Side-chain changes in a minibinder against a RelE/ParE family toxin

The target is a type II toxin-antitoxin system RelE/ParE family toxin from Actinomycetes.

Target sequence: MALFTIEVEPEVRDWLRTLPPREFGVVDVHVGNLAEQSHLLRMPLARPLREGVQELRFTLPPRQVRITYYFAGDTRIVLLTTFCKTRQNERDQVNRAIEVKRICEQSHQPAAHDFSRKG

Starting binder sequence: MVTLADVLEKMSPKVREAAEKALEKVKEEHPDYLNSDAIVYTGEDFGDPDDVIEAWYFPKVNVAIWKLREDGKIYYIVQIGPGEQVDIDAN

A model of the two together, with the target as the first chain:
């Protein structure tokens, strides 16, 4: 099973820069686990959305954080958008993540944040 | 105990045909894949009871099947490993 390289779109990169070190550490653990897993064992911490977009799910108390992502080929995961889950609608967030994915697929060199260097 | 065969049997013939097509590679690699036991999840497990009706993870074959709702309509997603999924409308 291959390890995945994490790339980060500007929205997620900018959001990561706002986090205090402790919260960044929590996100780093969740993203690292995602990058090293070949199995679908992240349930309920991850779920698919439409059109190949998936969401990573965890809490930075009191916030319920979502990070959307997709698998770009066999070796890369691209983090697309982030939002805080509320009781109401996710449809706009799903549509937004799909749009960012489309732009990402048509583009351009990496929106890569130097988020993780794999082990 | 819920098996992959049990999940496919819940589907309409059109949806089942699409799901079986999505799983052709799994069948080739695991001829007994239909006997795979599911770990069953509900919408409450995801905090999305309106959107996630039920989900089944099959560790033996690393497949997940999701029964989902969008705008009152049912659809399925078949995931095969971490990077491959097929969206199936259940109309």
């Amino acid at each position: 099973m291959a390890l995945f390289t994490i790339e980060v779109e500007p929205e997620v990169r900018d959001w990561l820069r706002t986090l205090p070190p402790r919260e960044f550490g929590v996100v780093d653990v969740h993203v690292g686990n995602l990058a090293e897993q070949s199995h679908l064992l992240r349930m309920p911490l991850a779920r698919p959305l439409r059109e190949g977009v998936q969401e990573l799910r965890f809490t930075l108390p009191p916030r319920q954080v979502r990070i959307t992502y997709y698998f770009a080929g066999d070796t890369r995961i691209v983090l697309l958008t982030t939002f805080c889950k509320t009781r109401q609608n996710e449809r706009d967030q799903v549509n937004r993540a799909i749009e960012v994915k489309r732009i990402c697929e048509q583009s351009h060199q990496p929106a890569a944040h130097d988020f993780s260097r794999k082990g | 105990m819920v098996t992959l065969a049990d999940v496919l049997e819940k589907m309409s013939p059109k949806v089942r045909e699409a799901a079986e097509k999505a799983l052709e590679k799994v069948k080739e690699e695991h001829p007994d894949y239909l006997n795979s036991d599911a770990i069953v999840y509900t919408g409450e497990d995801f905090g999305d009871p309106d959107d996630v009706i039920e989900a089944w993870y099959f560790p033996k074959v690393n497949v997940a099947i999701w029964k989902l709702r969008e705008d009152g309509k049912i659809y399925y997603i078949v995931q095969i490993g971490p990077g491959e999924q097929v969206d199936i409308d259940a109309n």

All structures are computed models of binder and target, and all binding outcomes are predictions rather than measurements.

1. The predicted effect of L68Y on binding is unfavorable. Leu68, in the binder's third strand, only grazes target Arg47, and tyrosine instead grazes Arg50. Binder Tyr75 stops packing on Arg50, and binder Asp48 loses its salt bridge to Arg57, suggesting that the ring disturbs other contacts while contributing little itself. The starting binder remains the working design.

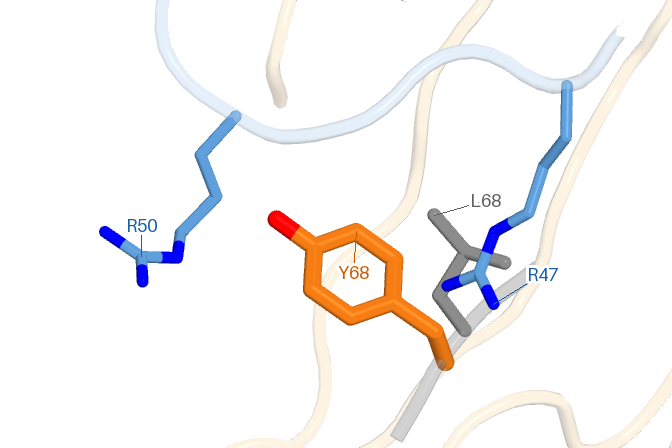
L68Y beside target Arg47 and Arg50, with the old side chain gray, the new one orange and target residues blue. Throughout, dashed lines are the polar contacts of just the one model drawn; the description keeps to bonds found in a majority of the models.

2. Introducing E70A should weaken binding. Binder Glu70 packs against target Arg50 and forms a salt bridge with it, whereas alanine is uncharged and scarcely reaches it. The lost charge pairing is the likely cost, and the change is dropped.

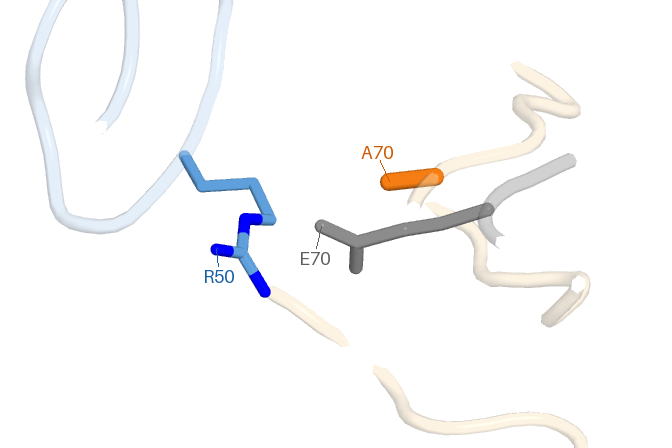
E70A with target Arg50.

3. Computationally, the binder carrying G83S/Q85L binds better than the working design. Ser83 rests against target Phe71, which glycine only brushed. In the fifth strand, Leu85 gives up glutamine's hydrogen bond to the backbone of target Leu49 but packs on Pro48 and Gln54 as well as Gly52. Binder Tyr75 now bonds to that backbone instead. Fuller packing may explain the gain, although neither change can be credited alone. Both are carried forward.

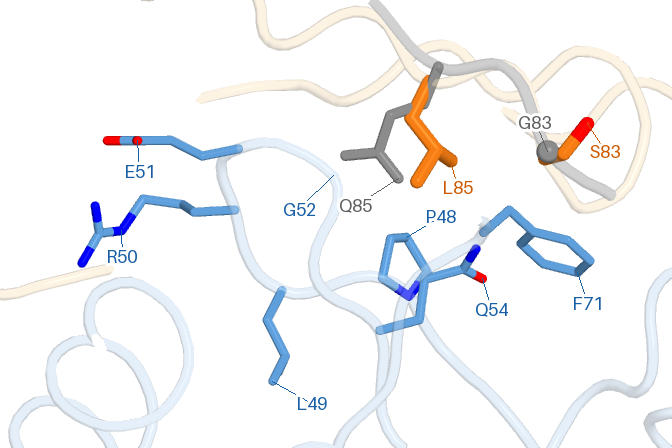
G83S/Q85L with target Pro48, Leu49, Gly52, Gln54 and Phe71.

4. In this background, the predicted effect of L68Y is strongly unfavorable. Leucine lies loosely against target Arg47, Pro48 and Leu49, and tyrosine makes similarly faint contacts with Arg47, Leu49 and Arg50. Binder Tyr75 loses its bond to the Leu49 backbone, again consistent with crowding. Leu68 stays.

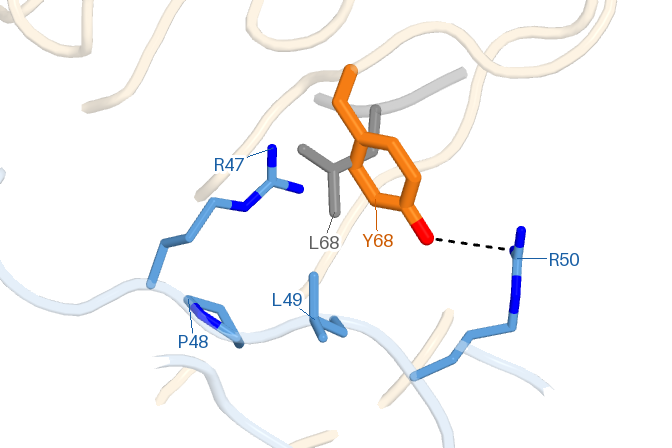
L68Y with target Arg47, Pro48, Leu49 and Arg50.

5. Adding A64R/L85G should make binding much weaker. Binder Arg64 packs on target Met43, which alanine hardly reached, but Gly85 loses the packing on Pro48, Gly52 and Gln54. Glycine also supports strands poorly, and arginine adds positive charge opposite an arginine-rich surface. Either change could be responsible, and neither is kept.

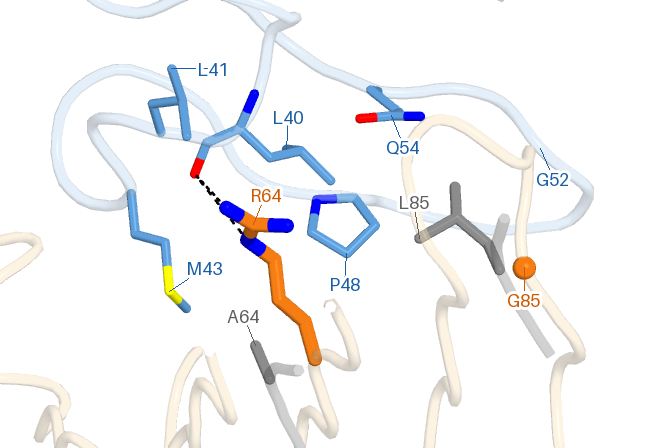
A64R/L85G with target Met43, Pro48, Gly52 and Gln54.

6. With F46Y/I77D, the binder is computed to bind far less well than the working design. Tyr46 preserves phenylalanine's loop contacts with target Met43, Pro44, Arg47 and Arg57. Asp77, in the fourth strand, still lies on target Pro48 and gains a salt bridge to Arg50. Placing a charge against the nonpolar proline ring may cost more than that bridge repays, though the pairing leaves this uncertain. Both are discarded.

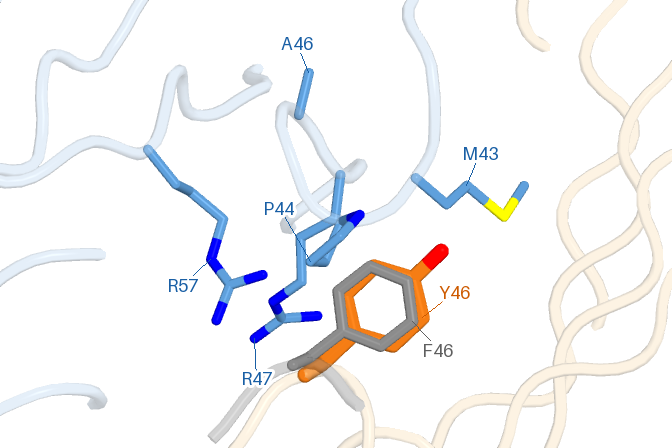
F46Y with target Met43, Pro44, Arg47 and Arg57.

7. The predicted effect of F46W/D48Q is roughly neutral. Binder Trp46 retains the phenylalanine contacts and adds hydrogen bonds to the backbone of target Pro44 and Ala46. Gln48 forfeits aspartate's salt bridges to Arg47, Arg57 and Lys85, but also its proximity to the like-charged Glu55. Gains and losses may cancel, or both may be small. The working design is unchanged.

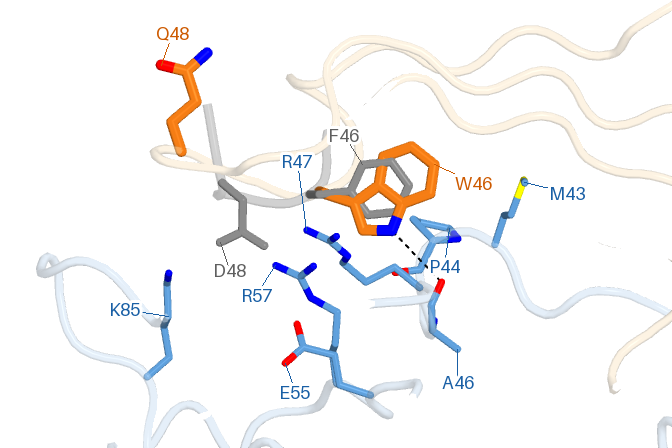
F46W/D48Q with target Met43, Pro44, Ala46, Arg47, Glu55, Arg57 and Lys85.

8. Introducing N62Q should make little difference to binding. Binder Asn62 hydrogen-bonds to the backbone of target His39, while the longer glutamine only skims His39 and Leu40. That particular bond therefore seems dispensable. Asn62 is retained.

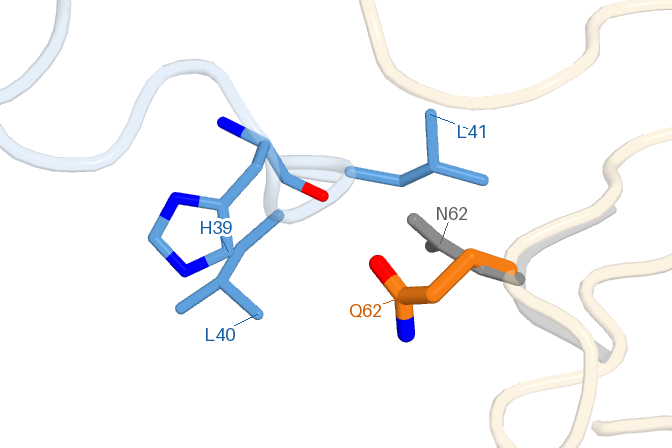
N62Q with target His39, Leu40 and Leu41.

9. In the calculations, the binder carrying Y57H binds comparably to the working design. From the second strand, histidine packs on target Leu41 and Met43 just as tyrosine does, so a smaller ring appears sufficient. The change is not adopted.

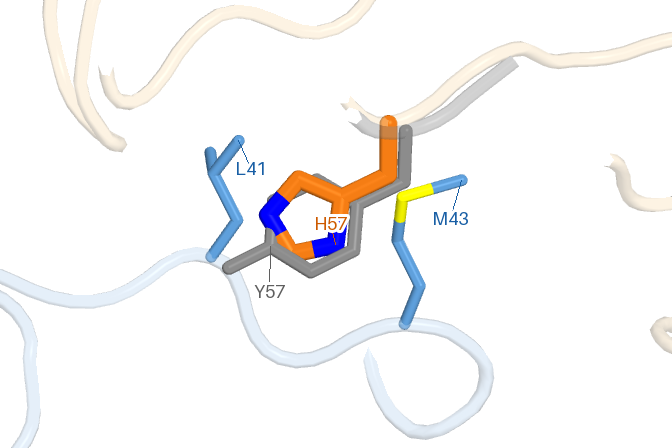
Y57H with target Leu41 and Met43.

10. For D51T/D71G, the predicted effect is unfavorable. Both changes remove a loop carboxylate from the binder. Thr51 loses the salt bridge to target Lys85, though it also relieves a like-charge approach to Glu90. Gly71 loses both the packing and the salt bridge with Arg91, on a target helix. Poorer charge complementarity is a plausible cause, but it cannot be apportioned. Both aspartates stay.

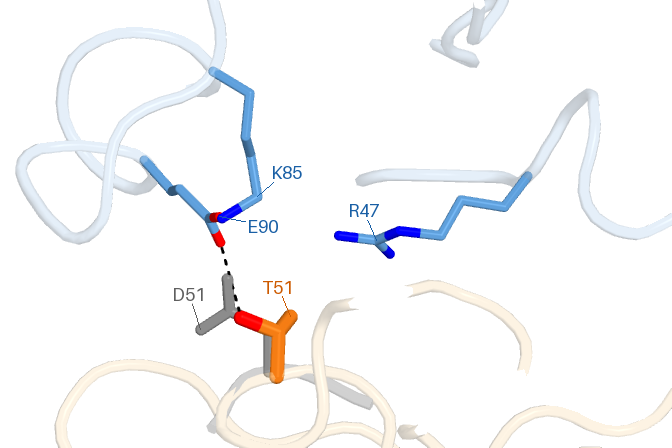
D51T with target Arg47, Lys85 and Glu90.

11. Adding D48S/L85D should weaken binding greatly. Binder Ser48 replaces the salt bridges to target Arg47, Arg57 and Lys85 with a hydrogen bond to Arg57. Asp85 hydrogen-bonds to Gln54 but abandons leucine's packing. Because the Asp48 bridges were lost without net penalty in design 7, suspicion falls more on position 85, although it is not isolated. The pair is rejected.

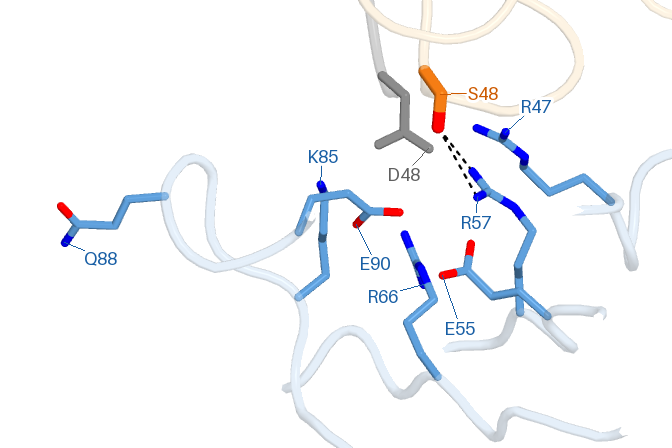
D48S with target Arg47, Glu55, Arg57 and Lys85.

12. Computationally, the binder carrying W66V/E70D performs about as well as the working design. Val66 keeps tryptophan's contact with target Pro48 but no longer reaches Met43 or Arg47. Asp70 preserves the packing and salt bridge with Arg50. Set beside design 2, this suggests that charge matters more than length at binder position 70. Neither change is carried forward.

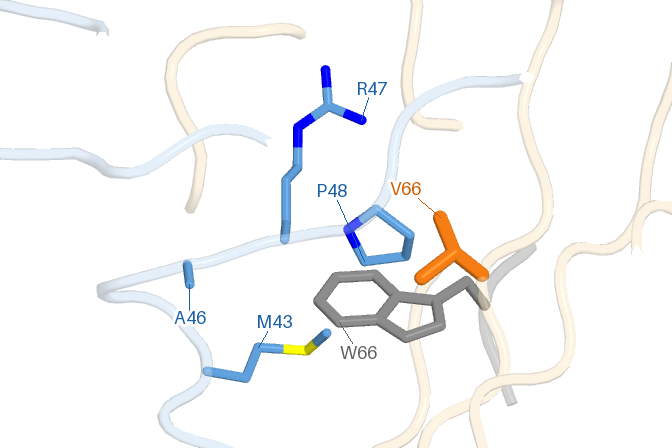
W66V with target Met43, Ala46, Arg47 and Pro48.

13. The predicted effect of P49D is favorable. Binder Pro49 has no consistent target contact, and aspartate only grazes Lys85. Binder Asp87 gains a salt bridge to Arg50, while Asp48 loses its bridges to Arg47 and Lys85. The contacts do not clearly explain the gain, which might reflect added negative charge or a more flexible loop. P49D joins the working design.

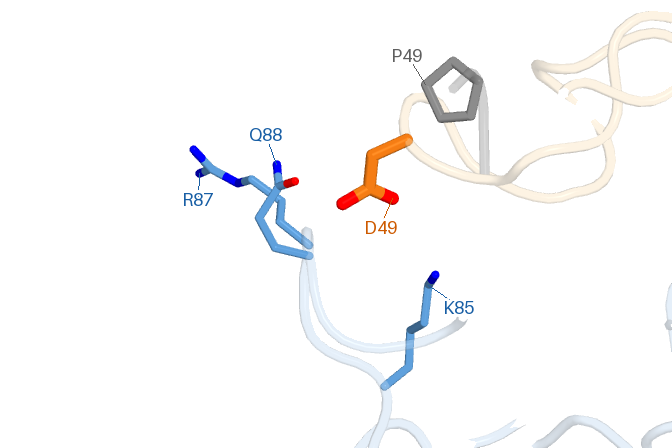
P49D with target Lys85, Arg87 and Gln88.

14. Adding L68Y to this working design should make binding weaker. Where leucine merely brushes target Arg47, tyrosine hydrogen-bonds to the Leu49 backbone. Binder Tyr75, however, loses its own bond to that backbone and its packing on Arg50. The new ring seems to compete with Tyr75, whose contacts suffer in all three backgrounds. Leucine is kept.

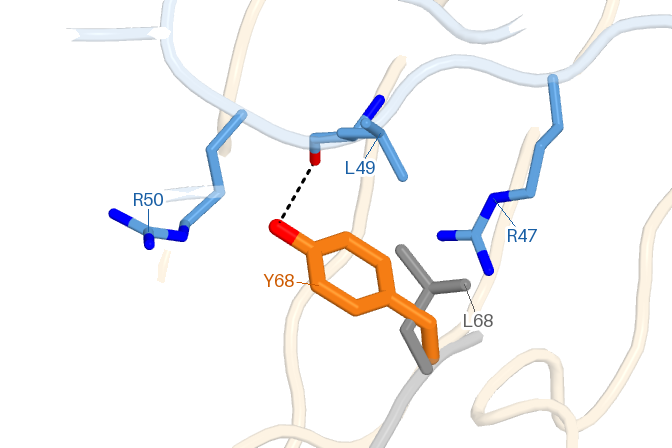
L68Y with target Arg47, Leu49 and Arg50.

15. With I39E, the binder is computed to bind better than the working design. Neither side chain at this first-strand position steadily touches the target. Elsewhere, binder Asn62 gains bonds to the backbone of target Ser38 and Leu40, and Tyr57 shifts from Leu41 and Met43 onto Leu40. Any benefit is presumably indirect, through overall charge or a small repositioning. The change is carried forward.

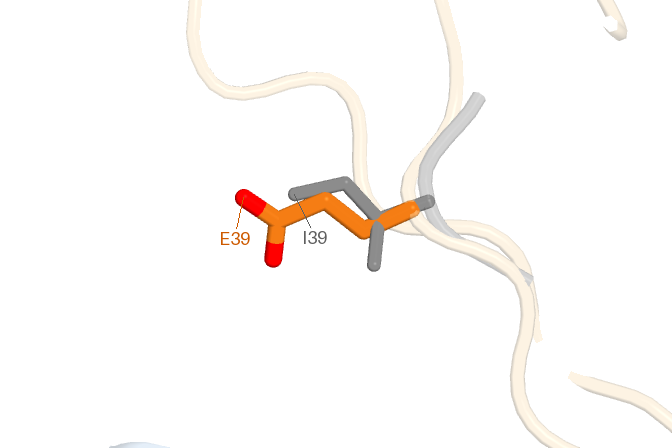
I39E, with no target residue close enough to be drawn.

16. The predicted effect of I77R is strongly unfavorable. Binder Ile77 packs on target Pro48. Arginine gives this up and, despite bonding to the Leu49 backbone, brings its positive charge close to Arg47. Repulsion and lost nonpolar packing probably both contribute, and isoleucine stays.

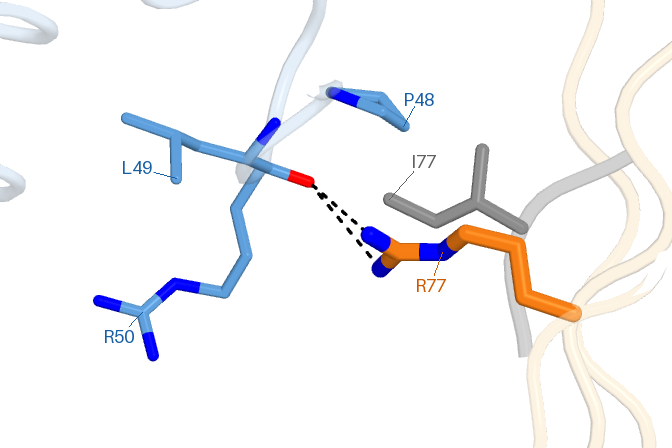
I77R with target Pro48, Leu49 and Arg50.

17. Introducing I77V should leave binding about the same. Valine still packs on target Pro48, although binder Leu85 loses its contact there. Together with the aspartate and arginine variants, this points to a preference for nonpolar side chains at position 77, with some latitude in size. Ile77 is retained.

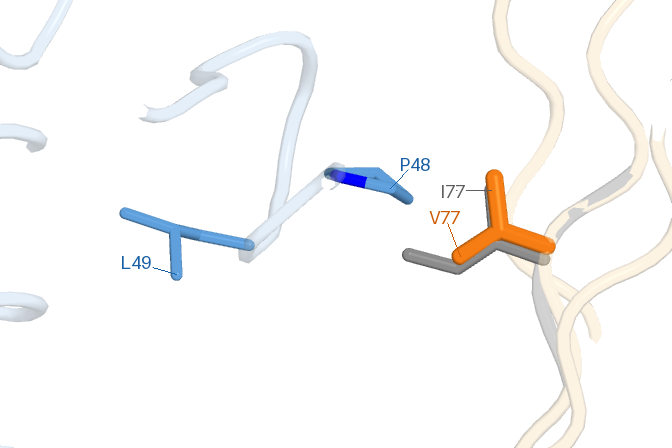
I77V with target Pro48 and Leu49.

18. Computationally, the binder carrying S83L/D89E binds less well than the working design. Leu83 extends serine's contact with target Phe71 to Phe4 and Asp74, and Glu89 keeps the salt bridge to Arg50. These contacts do not explain the decline, though leucine may sit poorly against charged Asp74. Neither change is kept.

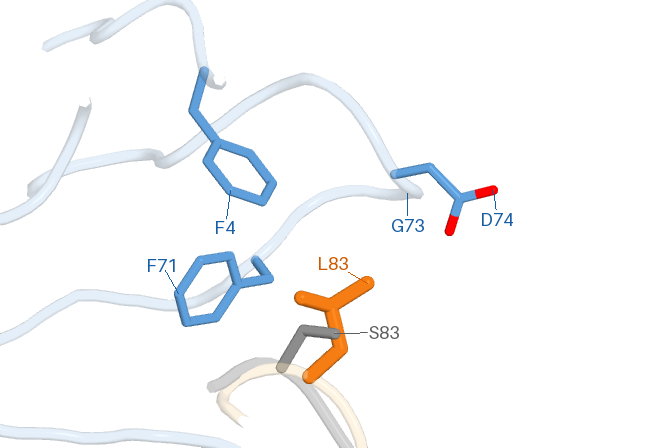
S83L with target Phe4, Phe71, Gly73 and Asp74.

The best design overall is design 15, which combines I39E/P49D/G83S/Q85L. It is predicted to bind far better than the starting binder, and its interface is modeled with confidence.

Final binder sequence: MVTLADVLEKMSPKVREAAEKALEKVKEEHPDYLNSDAEVYTGEDFGDDDDVIEAWYFPKVNVAIWKLREDGKIYYIVQIGPSELVDIDAN

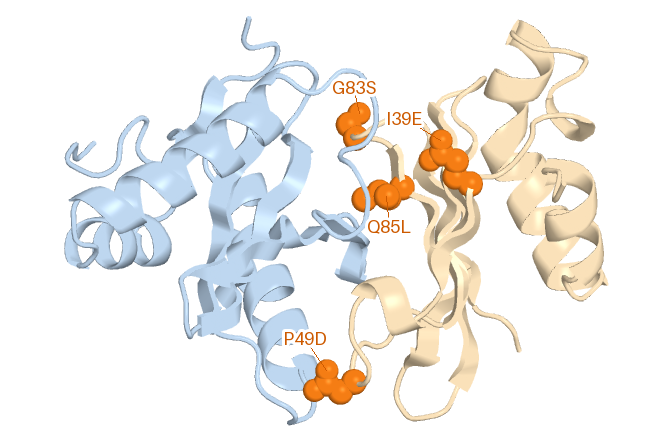
The final complex, with the target pale blue, the binder pale orange and side chains that differ from the start shown as orange spheres.

The predictions favor a binder that combines nonpolar packing on the target's strand around Pro48 with acidic groups facing its arginines. Binder position 77 suits isoleucine or valine. Position 85 suits leucine, which covers target Pro48, Gly52 and Gln54, although it was only varied alongside other changes. Position 70 favors a carboxylate toward target Arg50, which binder Asp87 and Asp89 also engage, while Asp71 pairs with Arg91. Acidic residues at positions 39 and 49 are favored despite making little or no direct contact.

Binder Phe46, Tyr57 and Trp66 cover the target's Leu40, Met43 and Pro44 region, and designs with tryptophan at 46, histidine at 57 or valine at 66 fare comparably. Binder Tyr75 bonds to the target's Leu49 backbone and packs on Arg50, while Pro82 and Ser83 rest on Phe71.

The predictions argue against tyrosine at binder position 68, alanine at 70 and arginine at 77. On the less direct evidence of paired changes, they also disfavor aspartate at 77, glycine or aspartate at 85, and removing the carboxylates at 51 and 71 together.